# Mutating a minibinder against ribonuclease VapC

The target was the bacterial ribonuclease VapC: MKGIFVDTAGWACLFVKTEPYHRYAAALFREQRDRGVRFVTTNYVLLELVALFMSPLKLPRAKLIDYIEAIKRAPYVDVVHVDEGLDAAGWALLKSRTDKDWSLVDAVSFVVMQERGIKEALTTDHHFEQAGFIRLLK

The starting minibinder was: METVRERARRILRELVARHPEVPGLRELLALAEEVAREHPGASDDAIAGLYQRVARNFQRDGPAGLPKARQQVEAERVFLLAES

In silico complex, binder last:
């Protein structure tokens, strides 16, 4: 295992202390960081996270900015910037699975995980299990 | 019986002493020490990382690496607070 993908729900659990999984997410993040694990996310996830922080979570603007900047700048976090090719691959995956309730953000995340050989996601979202990945917050 | 955090701090302090012409390096040592004091329960590896980020960025890029080192230490401060 070389990395852990973090989706919107995972970041929320880590930063929002009132989230039910907060303590578990914090402990897992600390343990894996101390073991040298790389945390991977995308700028699509960050876009979704900003929206979530604004509503319904309604975080103070200063906290929202601090959290997003920390994700972008931490030495143990890789933010994948979605280019035209990755966007198109995510869209193709979304179209091929009309039987699933996946967002484009999910689909792009799954493409990133597959391309990088990442099997584990720090998430509460069952969609990651549907895509064949391991959901760590359960 | 030097812990991982003590060794990392000592290495950065020695680097600061060798480069008095780079005041930004001394300033980042002070920042890392401040973050360490704010989080006494953090693991040795997490605290050592604060000092190591500064030392490694400076060794790789000289003074030009210090803005990135500052950003990394500040980001780590936010994660340590969230995790506490």
């Amino acid at each position: 295992m070389k990395g852990i993908f973090v989706d919107t729900a995972g970041w929320a659990c880590l930063f929002v202390k009132t989230e039910p999984y907060h303590r578990y997410a914090a402990a897992l993040f600390r343990e894996q960081r101390d073991r040298g694990v790389r945390f991977v996310t995308t700028n699509y996830v960050l876009l979704e996270l900003v929206a979530l922080f604004m509503s319904p979570l309604k975080l103070p603007r200063a906290k929202l900015i601090d959290y997003i900047e920390a994700i972008k700048r931490a030495p143990y976090v890789d933010v994948v910037h979605v280019d035209e090719g990755l966007d198109a691959a995510g869209w193709a995956l979304l179209k091929s699975r009309t039987d699933k309730d996946w967002s484009l953000v999910d689909a792009v995340s799954f493409v990133v995980m597959q391309e990088r050989g990442i099997k584990e996601a720090l998430t509460t979202d069952h969609h990651f299990e549907q895509a064949g990945f391991i959901r760590l917050l359960k | 019986m030097e812990t991982v955090r003590e060794r990392a701090r000592r290495i950065l302090r020695e680097l600061v002493a060798r480069h008095p012409e780079v005041p930004g390096l001394r300033e980042l040592l002070a920042l890392a020490e401040e973050v360490a004091r704010e989080h006494p329960g953090a693991s040795d590896d997490a605290i050592a990382g604060l000092y190591q980020r500064v030392a490694r960025n400076f060794q790789r890029d000289g003074p030009a690496g210090l803005p990135k080192a500052r950003q990394q230490v500040e980001a780590e401060r936010v994660f340590l607070l969230a995790e506490s």

All structures and outcomes described here came from computation, and none was measured in an experiment.

## Q72W/V78F

The first design changed two residues in binder helix 4: Q72, which rested on target P75, and V78, which lay against target Y67 and A70. If I had to sum up the prediction for Q72W/V78F, it would be "far worse" than the start, which remained the parent sequence.

W72 additionally reached target R33 and Y76, and F78 reached target D66. But the binder shifted, losing the hydrogen bond from its S43 to target D34, among other contacts. The bulky rings may have fitted only by displacing the rest of the interface.

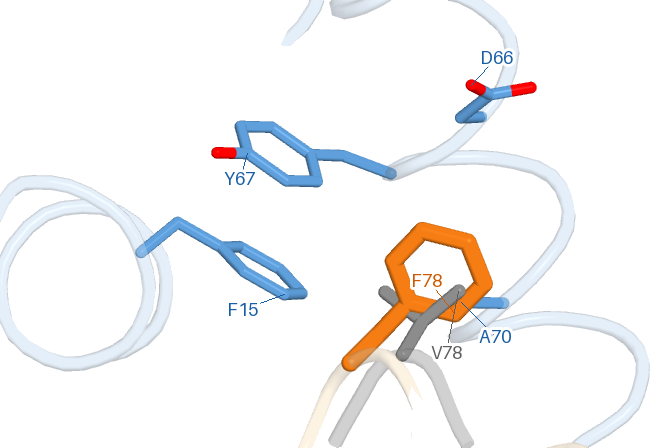
V78F beside target F15, D66, Y67 and A70, with the old side chain in gray, the new one in orange and target residues in blue. These views use one predicted model apiece and draw its polar contacts as dashes; some don't hold up in repeat predictions, and the text doesn't count them.

## A75L/E76K

Also in helix 4, binder A75 nestled against target A70, R73 and A74, while binder E76 touched target P75 and Y76. The A75L/E76K variant was predicted to bind far worse than the parent sequence.

No reliable binding arrangement emerged. Leucine may have been too large for alanine's space, or lysine may have been repelled by nearby target R33.

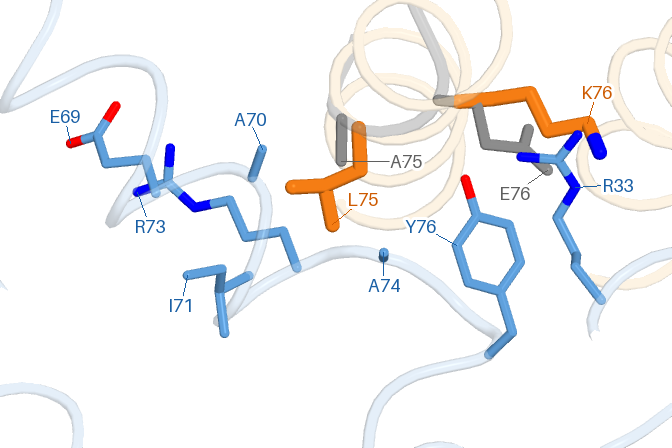
A75L/E76K overlaid on the parent's pose, with target R33, A70, R73, A74 and Y76.

## F79W

Binder F79, on helix 4, sat in a hydrophobic pocket lined by target W11, L14, F15, F29, A70, I71, A74 and Y76. Predicted binding by the F79W variant trailed far behind that of the parent sequence.

The binder could no longer be placed with confidence. Tryptophan is aromatic too, so its larger size or polar ring nitrogen probably disagreed with a pocket that suited phenylalanine closely.

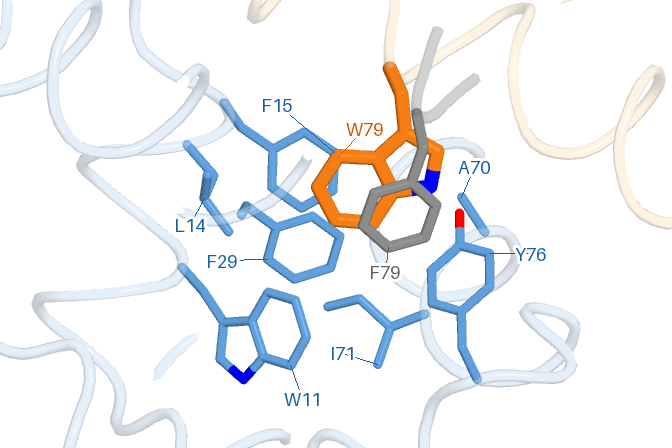
F79W among target W11, L14, F15, F29, A70, I71 and Y76.

## V78M/F79K

This design put lysine in place of the pocket-filling F79, and methionine in place of its binder neighbor V78, which touched target Y67 and A70. For V78M/F79K, the computed affinity fell steeply from the parent's.

Its position on the target was uncertain. Burying a charge among nonpolar side chains is costly, which made lysine the likelier culprit, although methionine may have contributed.

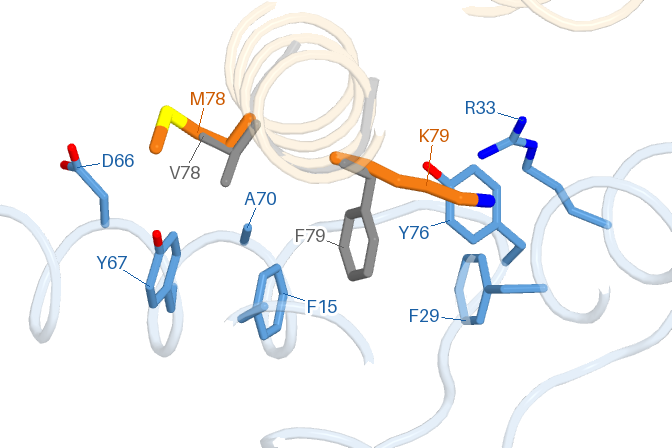
V78M/F79K superimposed on the parent's pose, with target F15, F29, Y67, A70 and Y76.

## Q71Y

Earlier in helix 4, binder Q71 leaned on target R73. Relative to the parent sequence, Q71Y was expected to bind much more weakly.

There was no dependable complex whose contacts could explain why. A rigid ring may have been hard to accommodate where flexible glutamine had fitted.

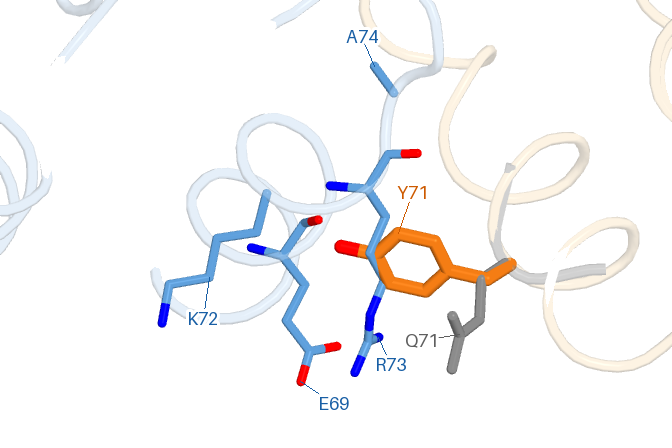
Q71Y laid onto the parent's pose, near target E69, K72, R73 and A74.

## R53Y/L81K

Binder R53, in helix 3, touched target P75, and binder L81, in helix 4, made a backbone hydrogen bond to target K17. In the prediction, R53Y/L81K left the binder holding the target more tightly, and it became the parent sequence.

Y53 kept the contact with target P75 and added a hydrogen bond to target R33, while K81 preserved the backbone bond. Binder E76 also traded its contact with target P75 for a hydrogen bond to target Y76. A neutral ring plausibly suited a site beside a proline and an arginine better than another positive charge did, though this design could not separate the two mutations.

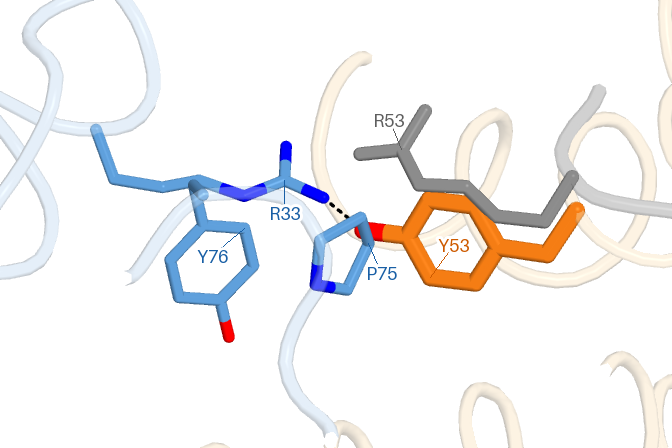
R53Y with target R33, P75 and Y76.

## Y53I

Next, isoleucine replaced the binder's new tyrosine, which had bridged target P75 and R33. In a word, the predicted effect of Y53I was "worse", so the parent kept Y53.

I53 still touched target P75 but could not hydrogen-bond to target R33. This suggested that tyrosine offered more than the removal of a charge, through its hydroxyl, its broad ring or both.

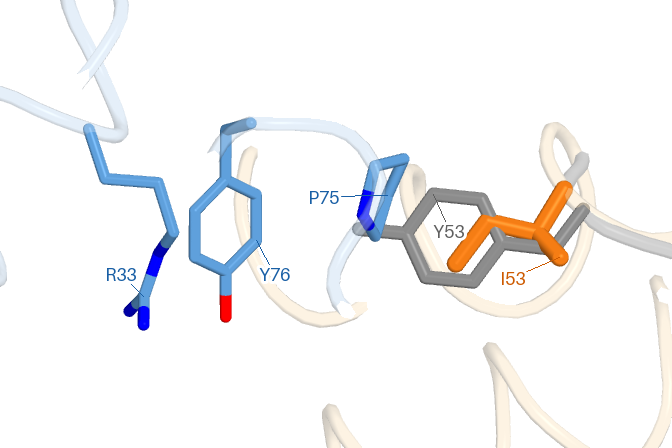
Y53I with target R33, P75 and Y76.

## V78M/E83I

Binder V78 lay against target Y67 and A70, and binder E83, at the end of helix 4, formed a salt bridge with target R30. As modelled, the V78M/E83I variant bound less well than the parent sequence.

M78 extended to target D66, while I83 touched target A26, F29 and R30 and made a backbone hydrogen bond to that arginine. Meanwhile, binder D45 lost touch with target D34, and binder F79 with target L14. The local gains may have come at the cost of fit elsewhere, and either mutation could have been responsible.

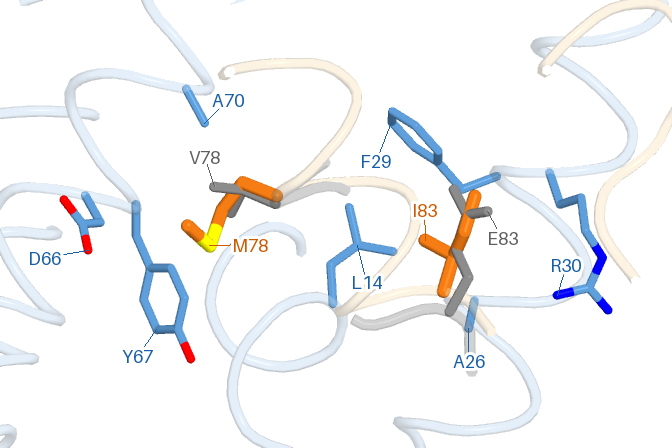
V78M/E83I with target A26, F29, R30, D66, Y67 and A70.

## E76L/V78F

In the parent, binder E76 formed salt bridges with target R30 and R33 and a hydrogen bond with target Y76, while binder V78 still met target Y67 and A70. Computed binding by E76L/V78F fell far short of the parent's.

No trustworthy pose was found. Leucine could make none of glutamate's polar interactions, and phenylalanine may have crowded the neighboring target helix.

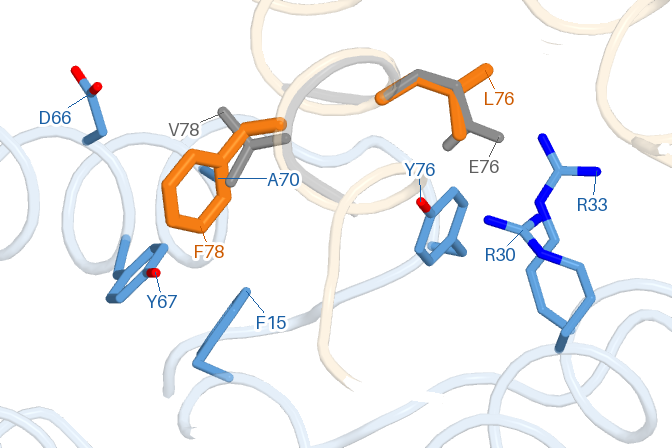
E76L/V78F overlaid on the parent's pose, with target R30, R33, Y67, A70 and Y76.

## E83T

This time binder E83, the salt-bridge partner of target R30, was changed alone. For the E83T variant, the predicted affinity improved, and T83 joined Y53 and K81 in the parent sequence.

Threonine settled against target A26, F29 and R30, with a backbone hydrogen bond to the last. A compact, partly nonpolar side chain apparently suited this patch better than a long, charged one. Isoleucine had made the same contacts, so the earlier V78M/E83I result may have reflected the methionine, or a difference in size or polarity that the contacts did not reveal.

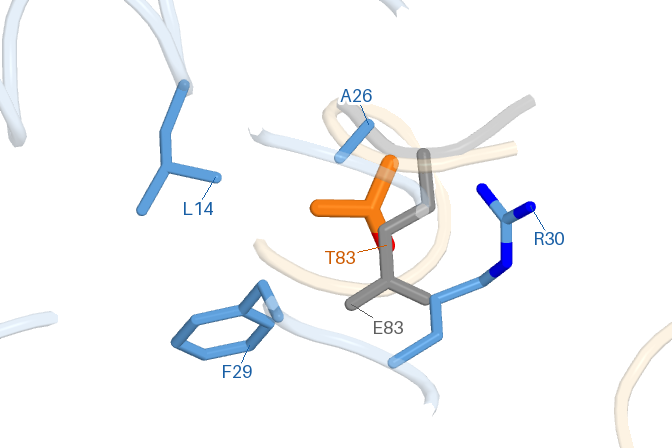
E83T with target L14, A26, F29 and R30.

## A82M

Binder A82, late in helix 4, touched target F15 and made a backbone hydrogen bond to target H22. Relative to the parent sequence, A82M was predicted to bind worse.

Methionine kept both interactions and reached target K17 and Y67, but the backbone bond between binder K81 and target K17 disappeared. The longer side chain may have nudged the target's lysine out of position.

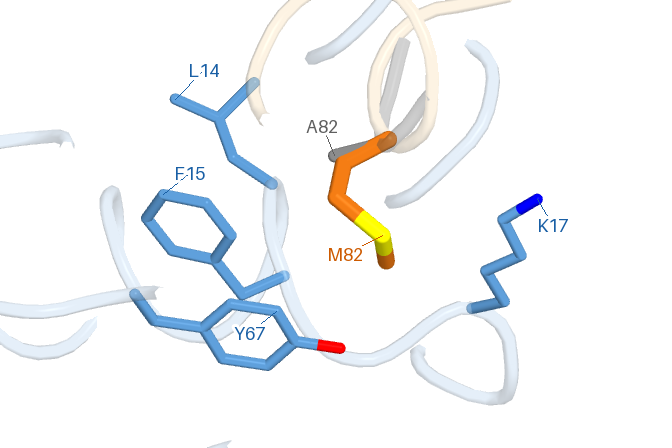
A82M with target L14, F15, K17 and Y67.

## V78R/F79V

Here arginine replaced binder V78, beside target Y67 and A70, and valine replaced binder F79 in the hydrophobic pocket. By the computation, V78R/F79V left the binder gripping far less tightly than the parent did.

The binding mode was unresolved. Valine was probably too short to fill the pocket, and arginine brought bulk and charge to a largely nonpolar contact.

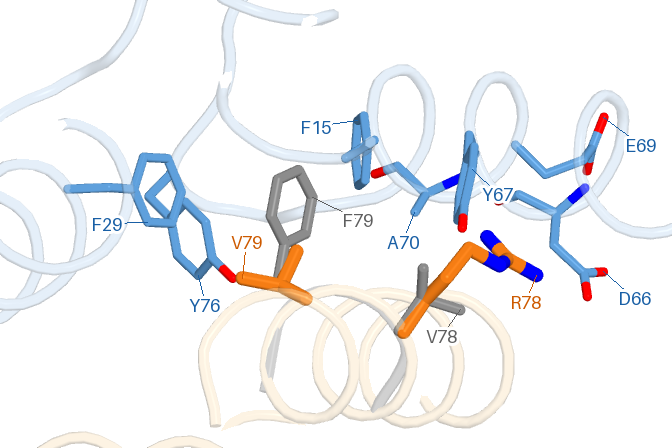
V78R/F79V laid onto the parent's pose, with target F15, F29, D66, Y67, A70 and Y76.

## V78F/A82S

These mutations sat one helical turn apart, where binder V78 met target Y67 and A70, and binder A82 met target F15 and H22. Summed up briefly, the forecast for V78F/A82S was "much worse" than the parent.

F78 added contacts with target F15 and D66, and S82 still touched target F15. However, the backbone hydrogen bonds to target H22 and K17 were both lost. The ring may have pried the end of the helix away, or polar serine may have been a poor partner for an aromatic surface.

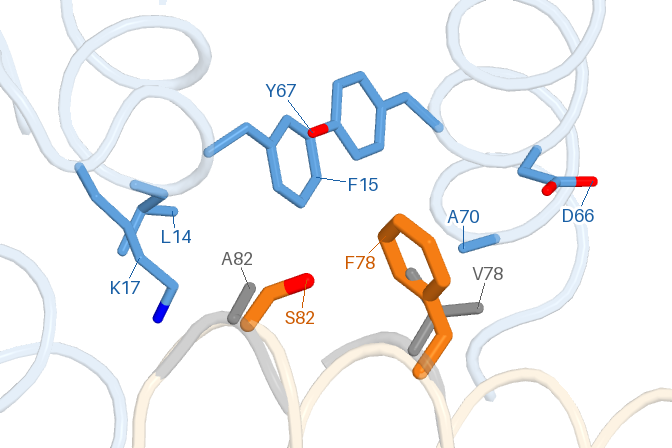
V78F/A82S with target L14, F15, K17, D66, Y67 and A70.

## Q72Y/E76F

Binder Q72 rested on target P75, while binder E76 paired with target R33 and hydrogen-bonded to target Y76. Modelled binding by the Q72Y/E76F variant lagged far behind that of the parent sequence.

The design found no convincing seat on the target. Two new rings a turn apart may have overcrowded this face, and phenylalanine could not replace glutamate's hydrogen bond.

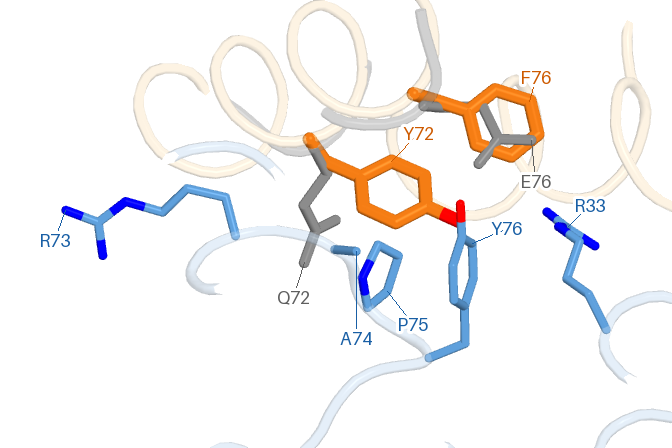
Q72Y/E76F superimposed on the parent's pose, with target R33, R73, A74, P75 and Y76.

## F79W/T83E

This design put tryptophan at the binder's pocket residue F79 and returned its T83, which touched target A26, F29 and R30, to glutamate. For F79W/T83E, the expected affinity dropped sharply from the parent's.

The complex was too uncertain to read contacts from. Both mutations probably hurt, since single changes had already favored phenylalanine and threonine at these positions.

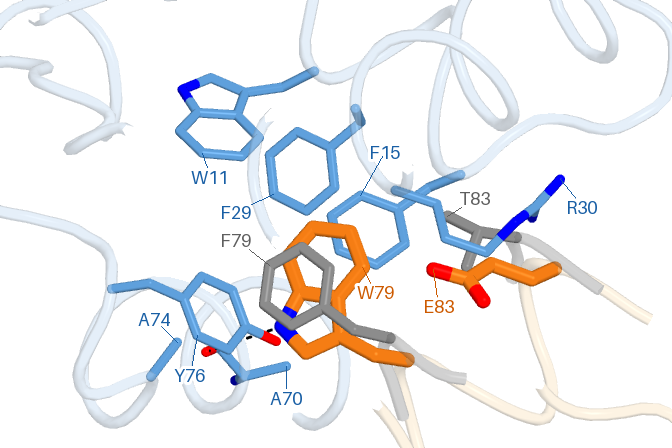
F79W/T83E with target W11, F15, F29, R30, A70, A74 and Y76.

## A75Q/S84D

Binder A75 was tucked against target A70, R73 and A74, whereas the binder's terminal S84 only grazed target K17 and R30. Compared with the parent sequence, A75Q/S84D was computed to bind far worse.

Q75 kept alanine's contacts and added a hydrogen bond to target Y76, but binder Q72 came away from target P75. D84 merely brushed target R30. Crowding at binder position 75 would fit both this result and A75L/E76K, although an effect of the aspartate could not be excluded.

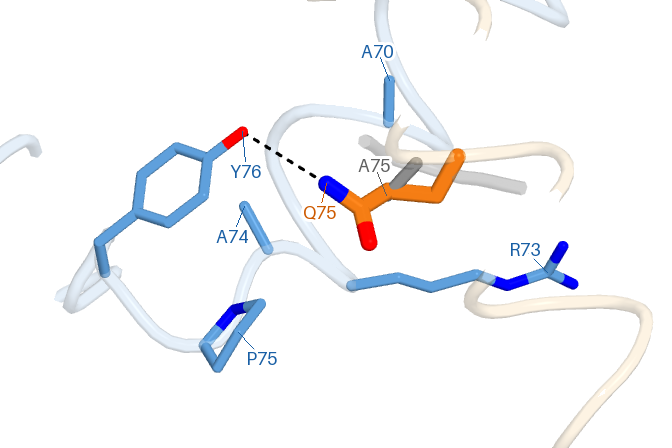
A75Q with target A70, R73, A74, P75 and Y76.

## D45P/E76H

Binder D45, in helix 3, lay against target D34, putting two negative charges close together. Binder E76 held its salt bridge to target R33 and hydrogen bond to target Y76. According to the prediction, D45P/E76H left the binder attached more tightly than the parent, and both mutations were kept.

P45 touched target D34 without the like charge. H76 gave up the salt bridge, but lay against target R33 and Y76 and retained the hydrogen bond to the tyrosine. Relief of repulsion, histidine's mix of packing and hydrogen bonding, or both could explain the gain.

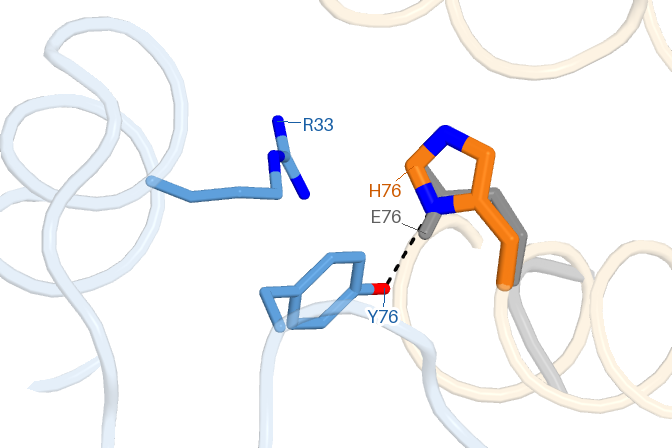
E76H with target R33 and Y76.

## The design with D45P/R53Y/E76H/L81K/E83T

The best design overall carried these five mutations: METVRERARRILRELVARHPEVPGLRELLALAEEVAREHPGASDPAIAGLYQYVARNFQRDGPAGLPKARQQVEAHRVFLKATS

It was predicted to bind far better than the start, with a confidently modelled interface. In this complex, binder Y53 lay against target P75 and Y76 and no longer hydrogen-bonded to target R33.

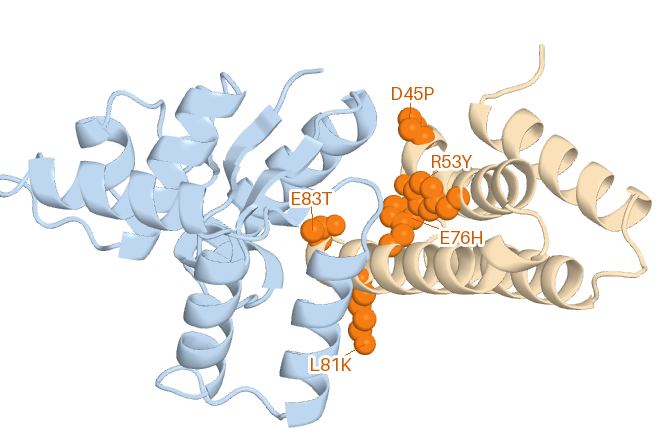
The whole final complex, with the target in pale blue, the binder in pale orange and the side chains that differ from the start as orange spheres.

## What VapC wants from a binder

The predictions favored an interface carried by binder helix 4, with F79 filling the pocket around target W11, F15, F29, I71 and Y76. Tryptophan alone was enough to disrupt it, and designs with lysine or valine there also fared very poorly.

Around that anchor, they favored the binder's small A75, V78 and A82. Every design that enlarged one of these lost ground, even when it gained contacts, although only position 82 was changed alone. They also favored keeping binder Q71 and Q72 over aromatic replacements, and preserving the backbone hydrogen bond from binder position 81 to target K17.

Toward the edges, the preferred binder had tyrosine at 53 against target P75, and threonine at 83 against target A26 and R30. As a pair, uncharged proline at 45 beside target D34 and hydrogen-bonding histidine at 76 beside target Y76 were also preferred. The things to avoid, as far as these predictions went, were extra bulk around the anchor, charge inside the pocket and like charges facing each other across the interface.